The target is a SET domain-containing protein from Peribacillus simplex: MIHPDTEIRFVNEKIGVGIFATKMIPKGTIIWALDDLDIILEEDEIESLDIVRREIVYKYAYLNDDDRYVLCWDHARYMNHSFSPNVVSTVYEIEFASRDILPGEQITCDYASLGIDEPFECEPEEGTSSTVVMPDDYLHRYKEWDQLAREIQTIESSRPAAASSDSTGVRRQGKRDCRGTCRAGFLYYAL

The starting design is a 64-residue helical minibinder: MTKEEKKIQAKARRMLKGYMLETYSLNGEVTEDDFLDMADAVLDRYPEVDFNVLRNQYKQFVAN

The target's site includes an acidic patch (E43, D65, D67, D117), backbone groups along A112 to G115, an aromatic and nonpolar surface (Y138, L139, Y142), and a region where V91 and Y92 meet the helix bearing D146 and R150. Every structure and effect described here is computed, not measured. All substitutions are in the binder.

What does K17R+G18N+L26F do in helix 1? The predicted effect is positive, and all three are kept. Binder R17 retains contact with target A112 and Y138, N18 rests against target D65, which glycine hardly reached, and position 26 moves from target R183 to Y92. The whole binder shifts too, so no single substitution can take the credit.

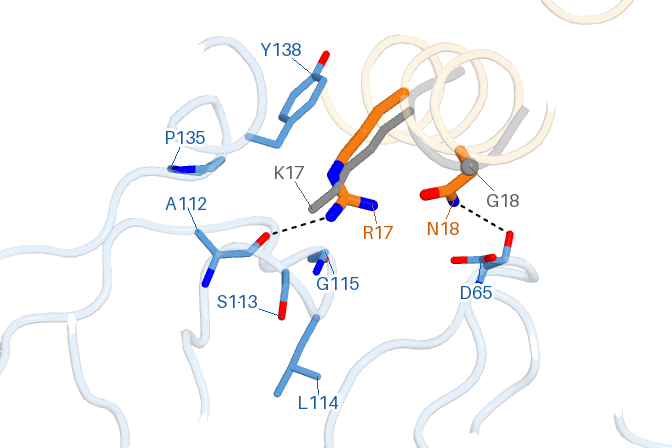
K17R and G18N near target D65, A112 and Y138, with old side chains gray, new ones orange and target residues blue. Only one of the repeated predictions is pictured each time, with dashes for its possible hydrogen bonds; the text counts only contacts that most of the models share.

What follows from S25W alone? Its predicted effect is positive, and it carries forward. Tryptophan keeps serine's backbone hydrogen bond to target R150, adds a hydrogen bond to Y92, and lies against V91, Y92, D146, A149 and R150. Its broad ring probably covers surface that serine leaves open.

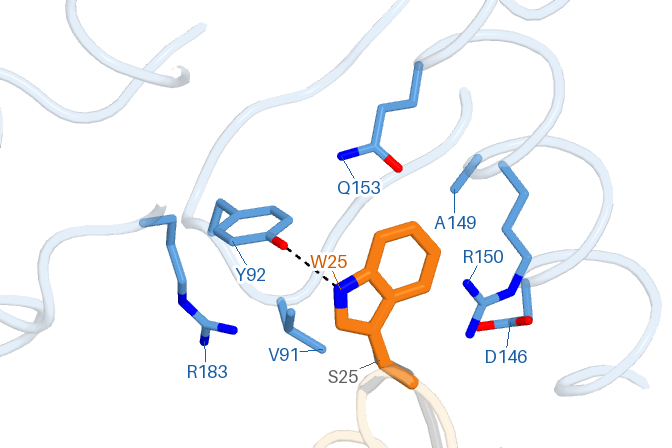
S25W among target V91, Y92, D146 and R150.

How does R17H fare? The predicted effect is strongly negative. Arginine hydrogen-bonds to the target backbone at A112 and S113 and leans on Y138. Histidine may be too short to do the same, though the variant cannot be placed reliably.

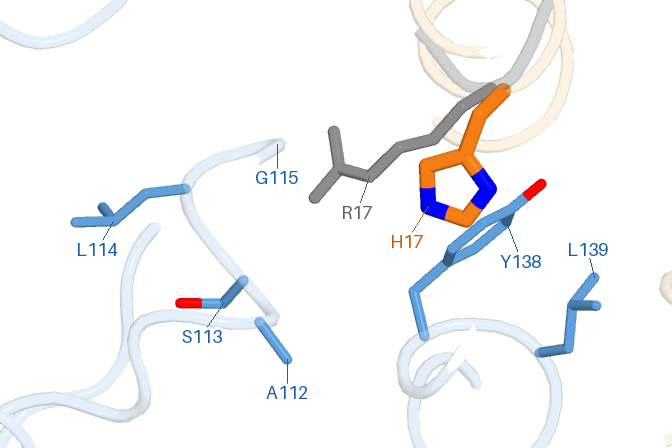
R17H overlaid on the earlier pose, near target A112, S113 and Y138.

What about restoring three starting residues with R17K+N18G+W25S? This has a large negative predicted effect. Binder K17 bonds to the target backbone at L114 instead of A112 and S113, G18 only grazes target D65, and S25 offers just a hydrogen bond to target D146. Given S25W's result alone, losing the ring probably contributes.

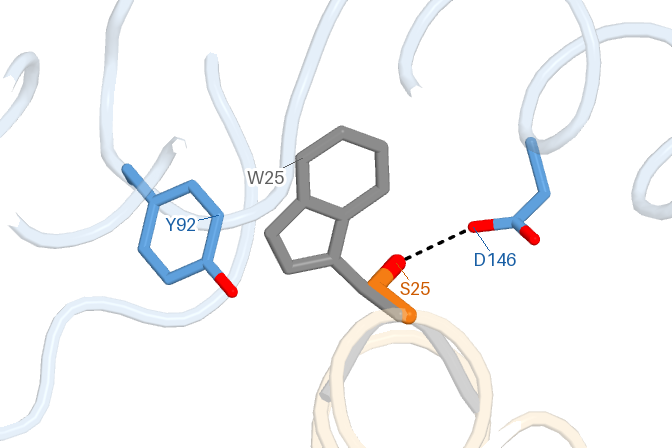
W25S beside target Y92 and D146, with the old binder overlaid on the new pose.

How does K11R+E22A+W25L compare with the best design so far? The predicted effect is strongly negative. In a shifted pose, binder R11 gains contacts, including a salt bridge to target D117. However, A22 loses glutamate's bridge to target R183, and L25 merely brushes target D146. The lost tryptophan packing may outweigh the gains.

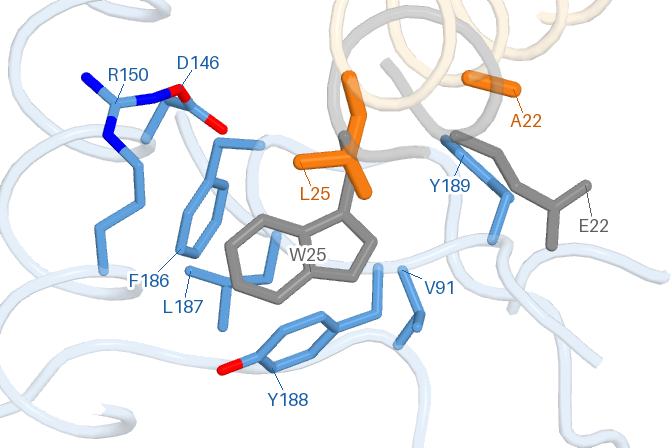
W25L and E22A with target V91, D146 and R150.

What happens with R17I+F26V+F61L? A large negative effect is predicted, with no dependable pose. Isoleucine cannot make the side-chain hydrogen bonds of binder R17. Also gone are the rings of F26, which lay against target R183, and F61, in helix 3, which met target Y138, L139 and Y142. Any of these losses could matter.

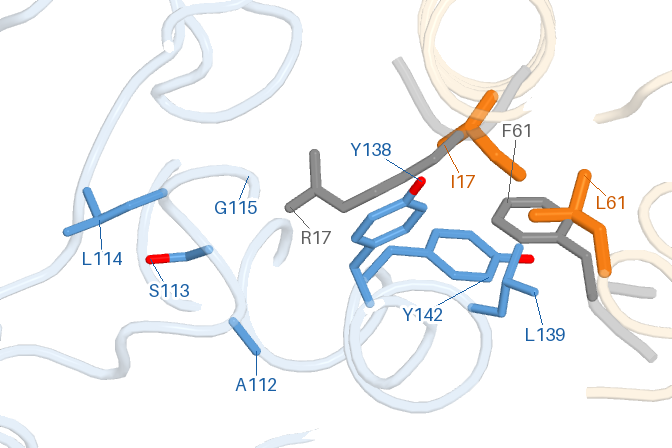
R17I and F61L near target A112, Y138 and Y142.

And K7L+M20R+F61L? Here the predicted effect is strongly negative, and the binder's placement is uncertain. The design removes the charge that paired with target E43, adds one where methionine skimmed target Y138, and replaces the ring at binder position 61. Their contributions cannot be separated.

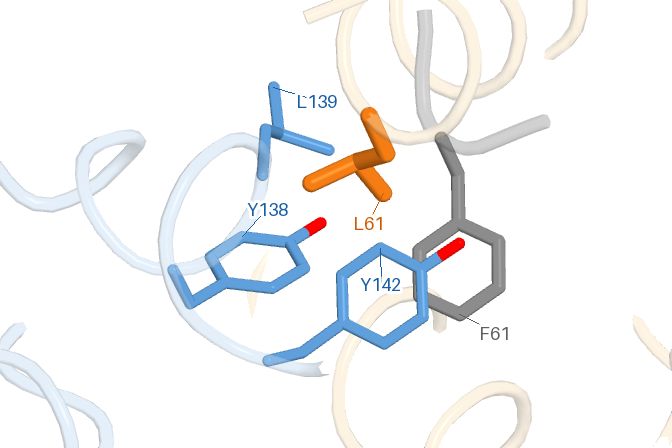
F61L overlaid on the earlier pose, beside target Y138, L139 and Y142.

What comes of R14K+R17V+N64M? The predicted effect is negative and large, and no clear pose emerges. Binder R14 had paired with target D67, and all three original residues hydrogen-bonded to the target backbone. Lysine keeps the charge but lacks arginine's branched hydrogen-bonding tip, while valine and methionine are nonpolar, so lost polar contacts are a plausible cause.

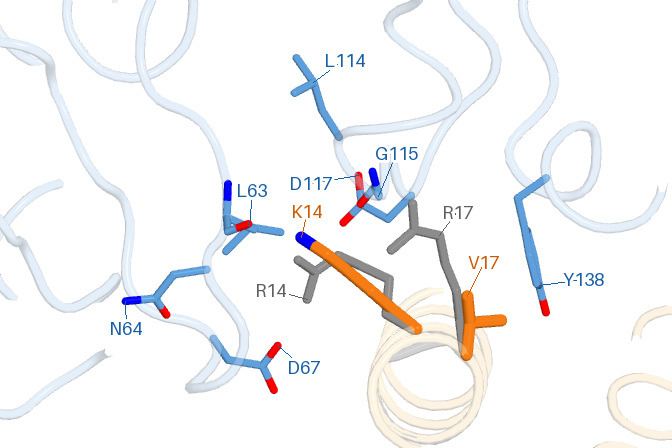
R14K and R17V overlaid on the earlier pose, near target L63, D67 and G115.

What does K7M+R45L+Y46R bring? The predicted effect is positive, making this the best design so far. Binder R46, in the loop after helix 2, forms a salt bridge with target D67, which tyrosine scarcely reached. M7 gives up the bridge to target E43, and neither it nor L45 holds a steady contact. Binder R14 meanwhile trades its bonds to the target backbone for a bridge to D117. Better charge pairing may explain the gain, but no substitution is tested alone.

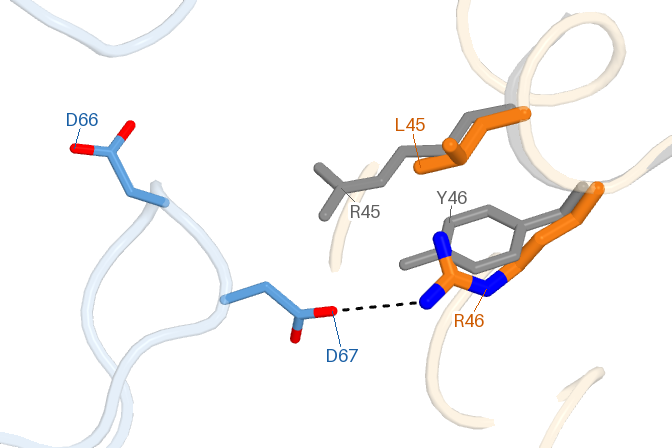
Y46R and R45L beside target D66 and D67.

Where does Y24T+W25R+F61L lead? To a strongly negative predicted effect, without a trustworthy pose. Binder Y24 had rested on target Y142 and D146. Removing its ring along with those of W25 and F61 probably strips away much of the packing.

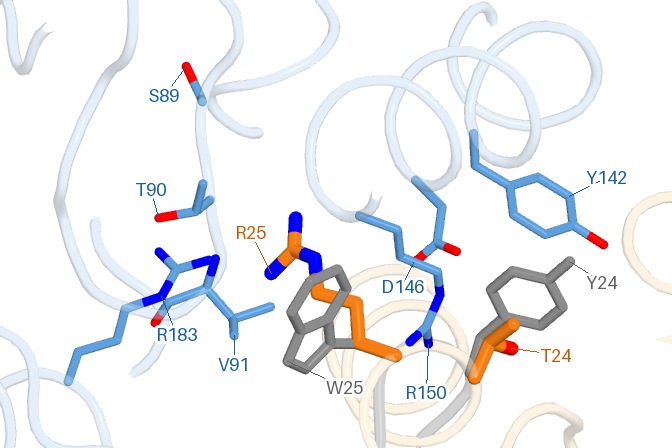
W25R and Y24T overlaid on the earlier pose, near target V91, Y142 and D146.

What if one ring replaces another, as in W25F? The predicted effect is negative. Phenylalanine still meets target V91 and Y92 and keeps the backbone bond to R150, but loses the Y92 hydrogen bond and the packing along D146, A149, R150 and Q153. Tryptophan's size and ring NH may both count.

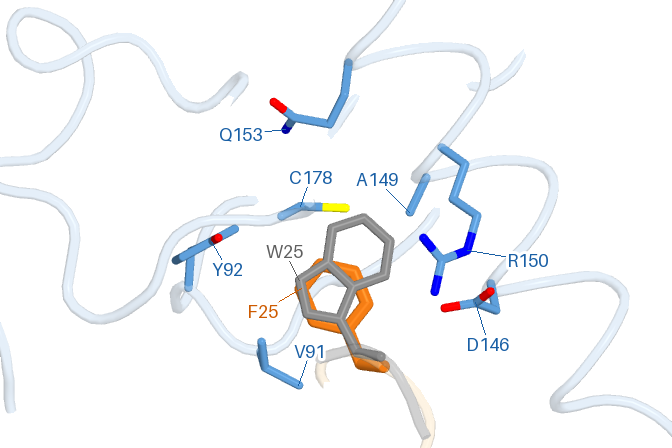
W25F among target V91, Y92, A149 and Q153.

How does A10K+R17G+W25D turn out? Its predicted effect is strongly negative, leaving the pose unresolved. Binder A10 had touched target D117. Glycine removes the side chain at 17, and aspartate would put a negative charge near target D146 in place of a large ring; both plausibly hurt.

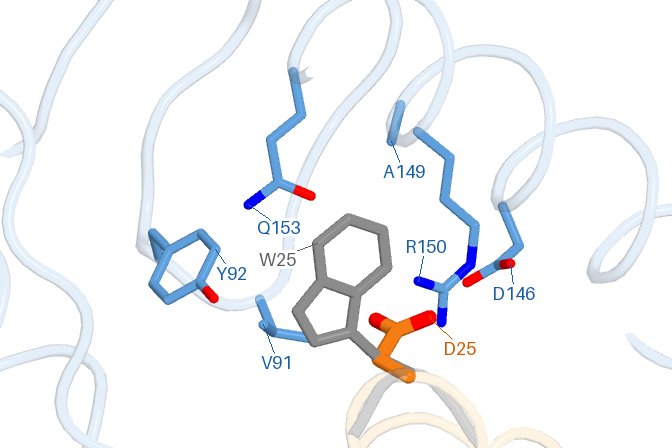
W25D overlaid on the earlier pose, among target Y92, D146 and R150.

What is the result of R13K+R17W+Q60Y? The prediction is a large negative effect, with no reliable placement. Binder R13 had paired with target D136, and Q60 lay against target L139. Lysine preserves the charge, so suspicion falls on bulky W17, which is unlikely to reproduce arginine's hydrogen bonds, though it is not tested alone.

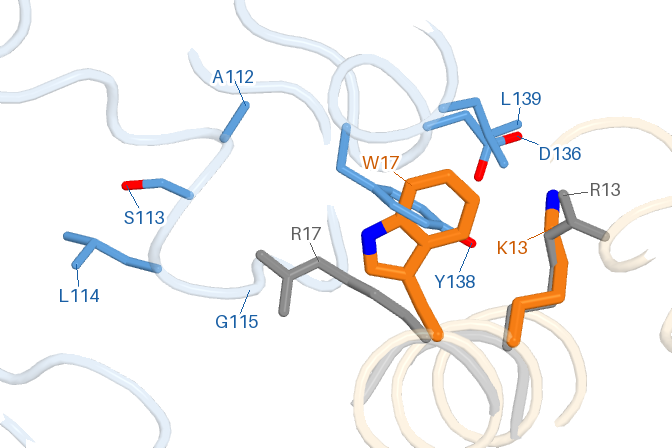
R17W and R13K overlaid on the earlier pose, near target A112, D136 and Y138.

How about R13E+Q57T+F61I? The predicted effect is strongly negative, and the new contacts cannot be trusted. Glutamate could repel target D136, threonine may fall short of glutamine's hydrogen bond to target Y138, and isoleucine offers no ring to the target's tyrosines.

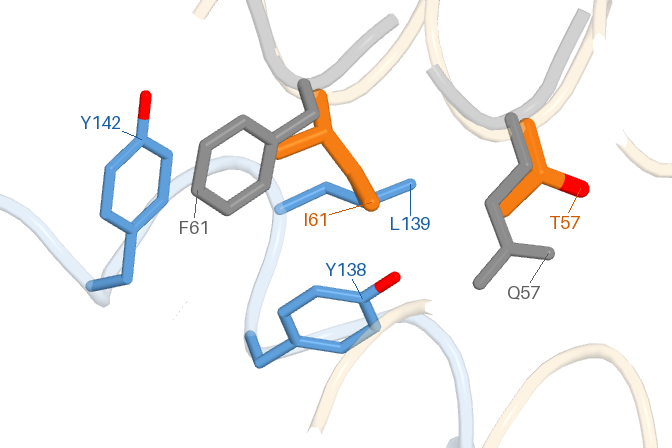
F61I and Q57T overlaid on the earlier pose, beside target Y138, L139 and Y142.

What does A10V+R14Q+Y24H change? It has a large negative predicted effect. Binder V10 still touches target D117, and H24 stays against target Y142 while hydrogen-bonding to D146. Neutral Q14 keeps some packing but loses the salt bridges to target D67 and D117, the likeliest cause among the three changes.

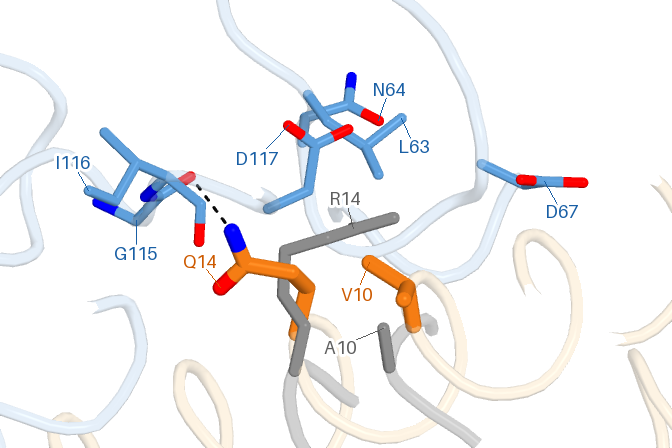
R14Q and A10V near target L63, D67 and D117.

The best design overall carries K7M+K17R+G18N+S25W+L26F+R45L+Y46R, with a large positive predicted effect relative to the start: MTKEEKMIQAKARRMLRNYMLETYWFNGEVTEDDFLDMADAVLDLRPEVDFNVLRNQYKQFVAN

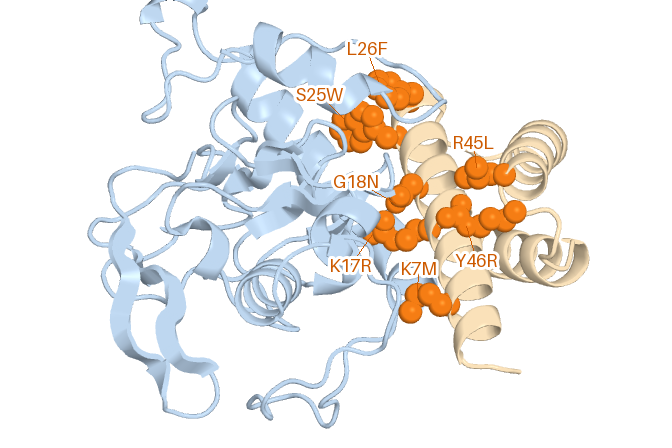
The final complex, with the target pale blue, the binder pale orange and side chains that differ from the start as orange spheres.

The predictions most clearly favor two binder residues, each tested alone: tryptophan at 25, spanning target V91, Y92 and the adjacent helix, and arginine at 17, reaching the target backbone at A112 and S113. Evidence from combined substitutions also favors arginines at binder positions 14 and 46 facing the acidic patch, arginine at 13 facing target D136, and the rings of binder Y24 and F61 against the surface around target Y142. The predictions argue against shrinking those aromatic side chains, replacing binder R17, or removing the positive charges that face the target's aspartates.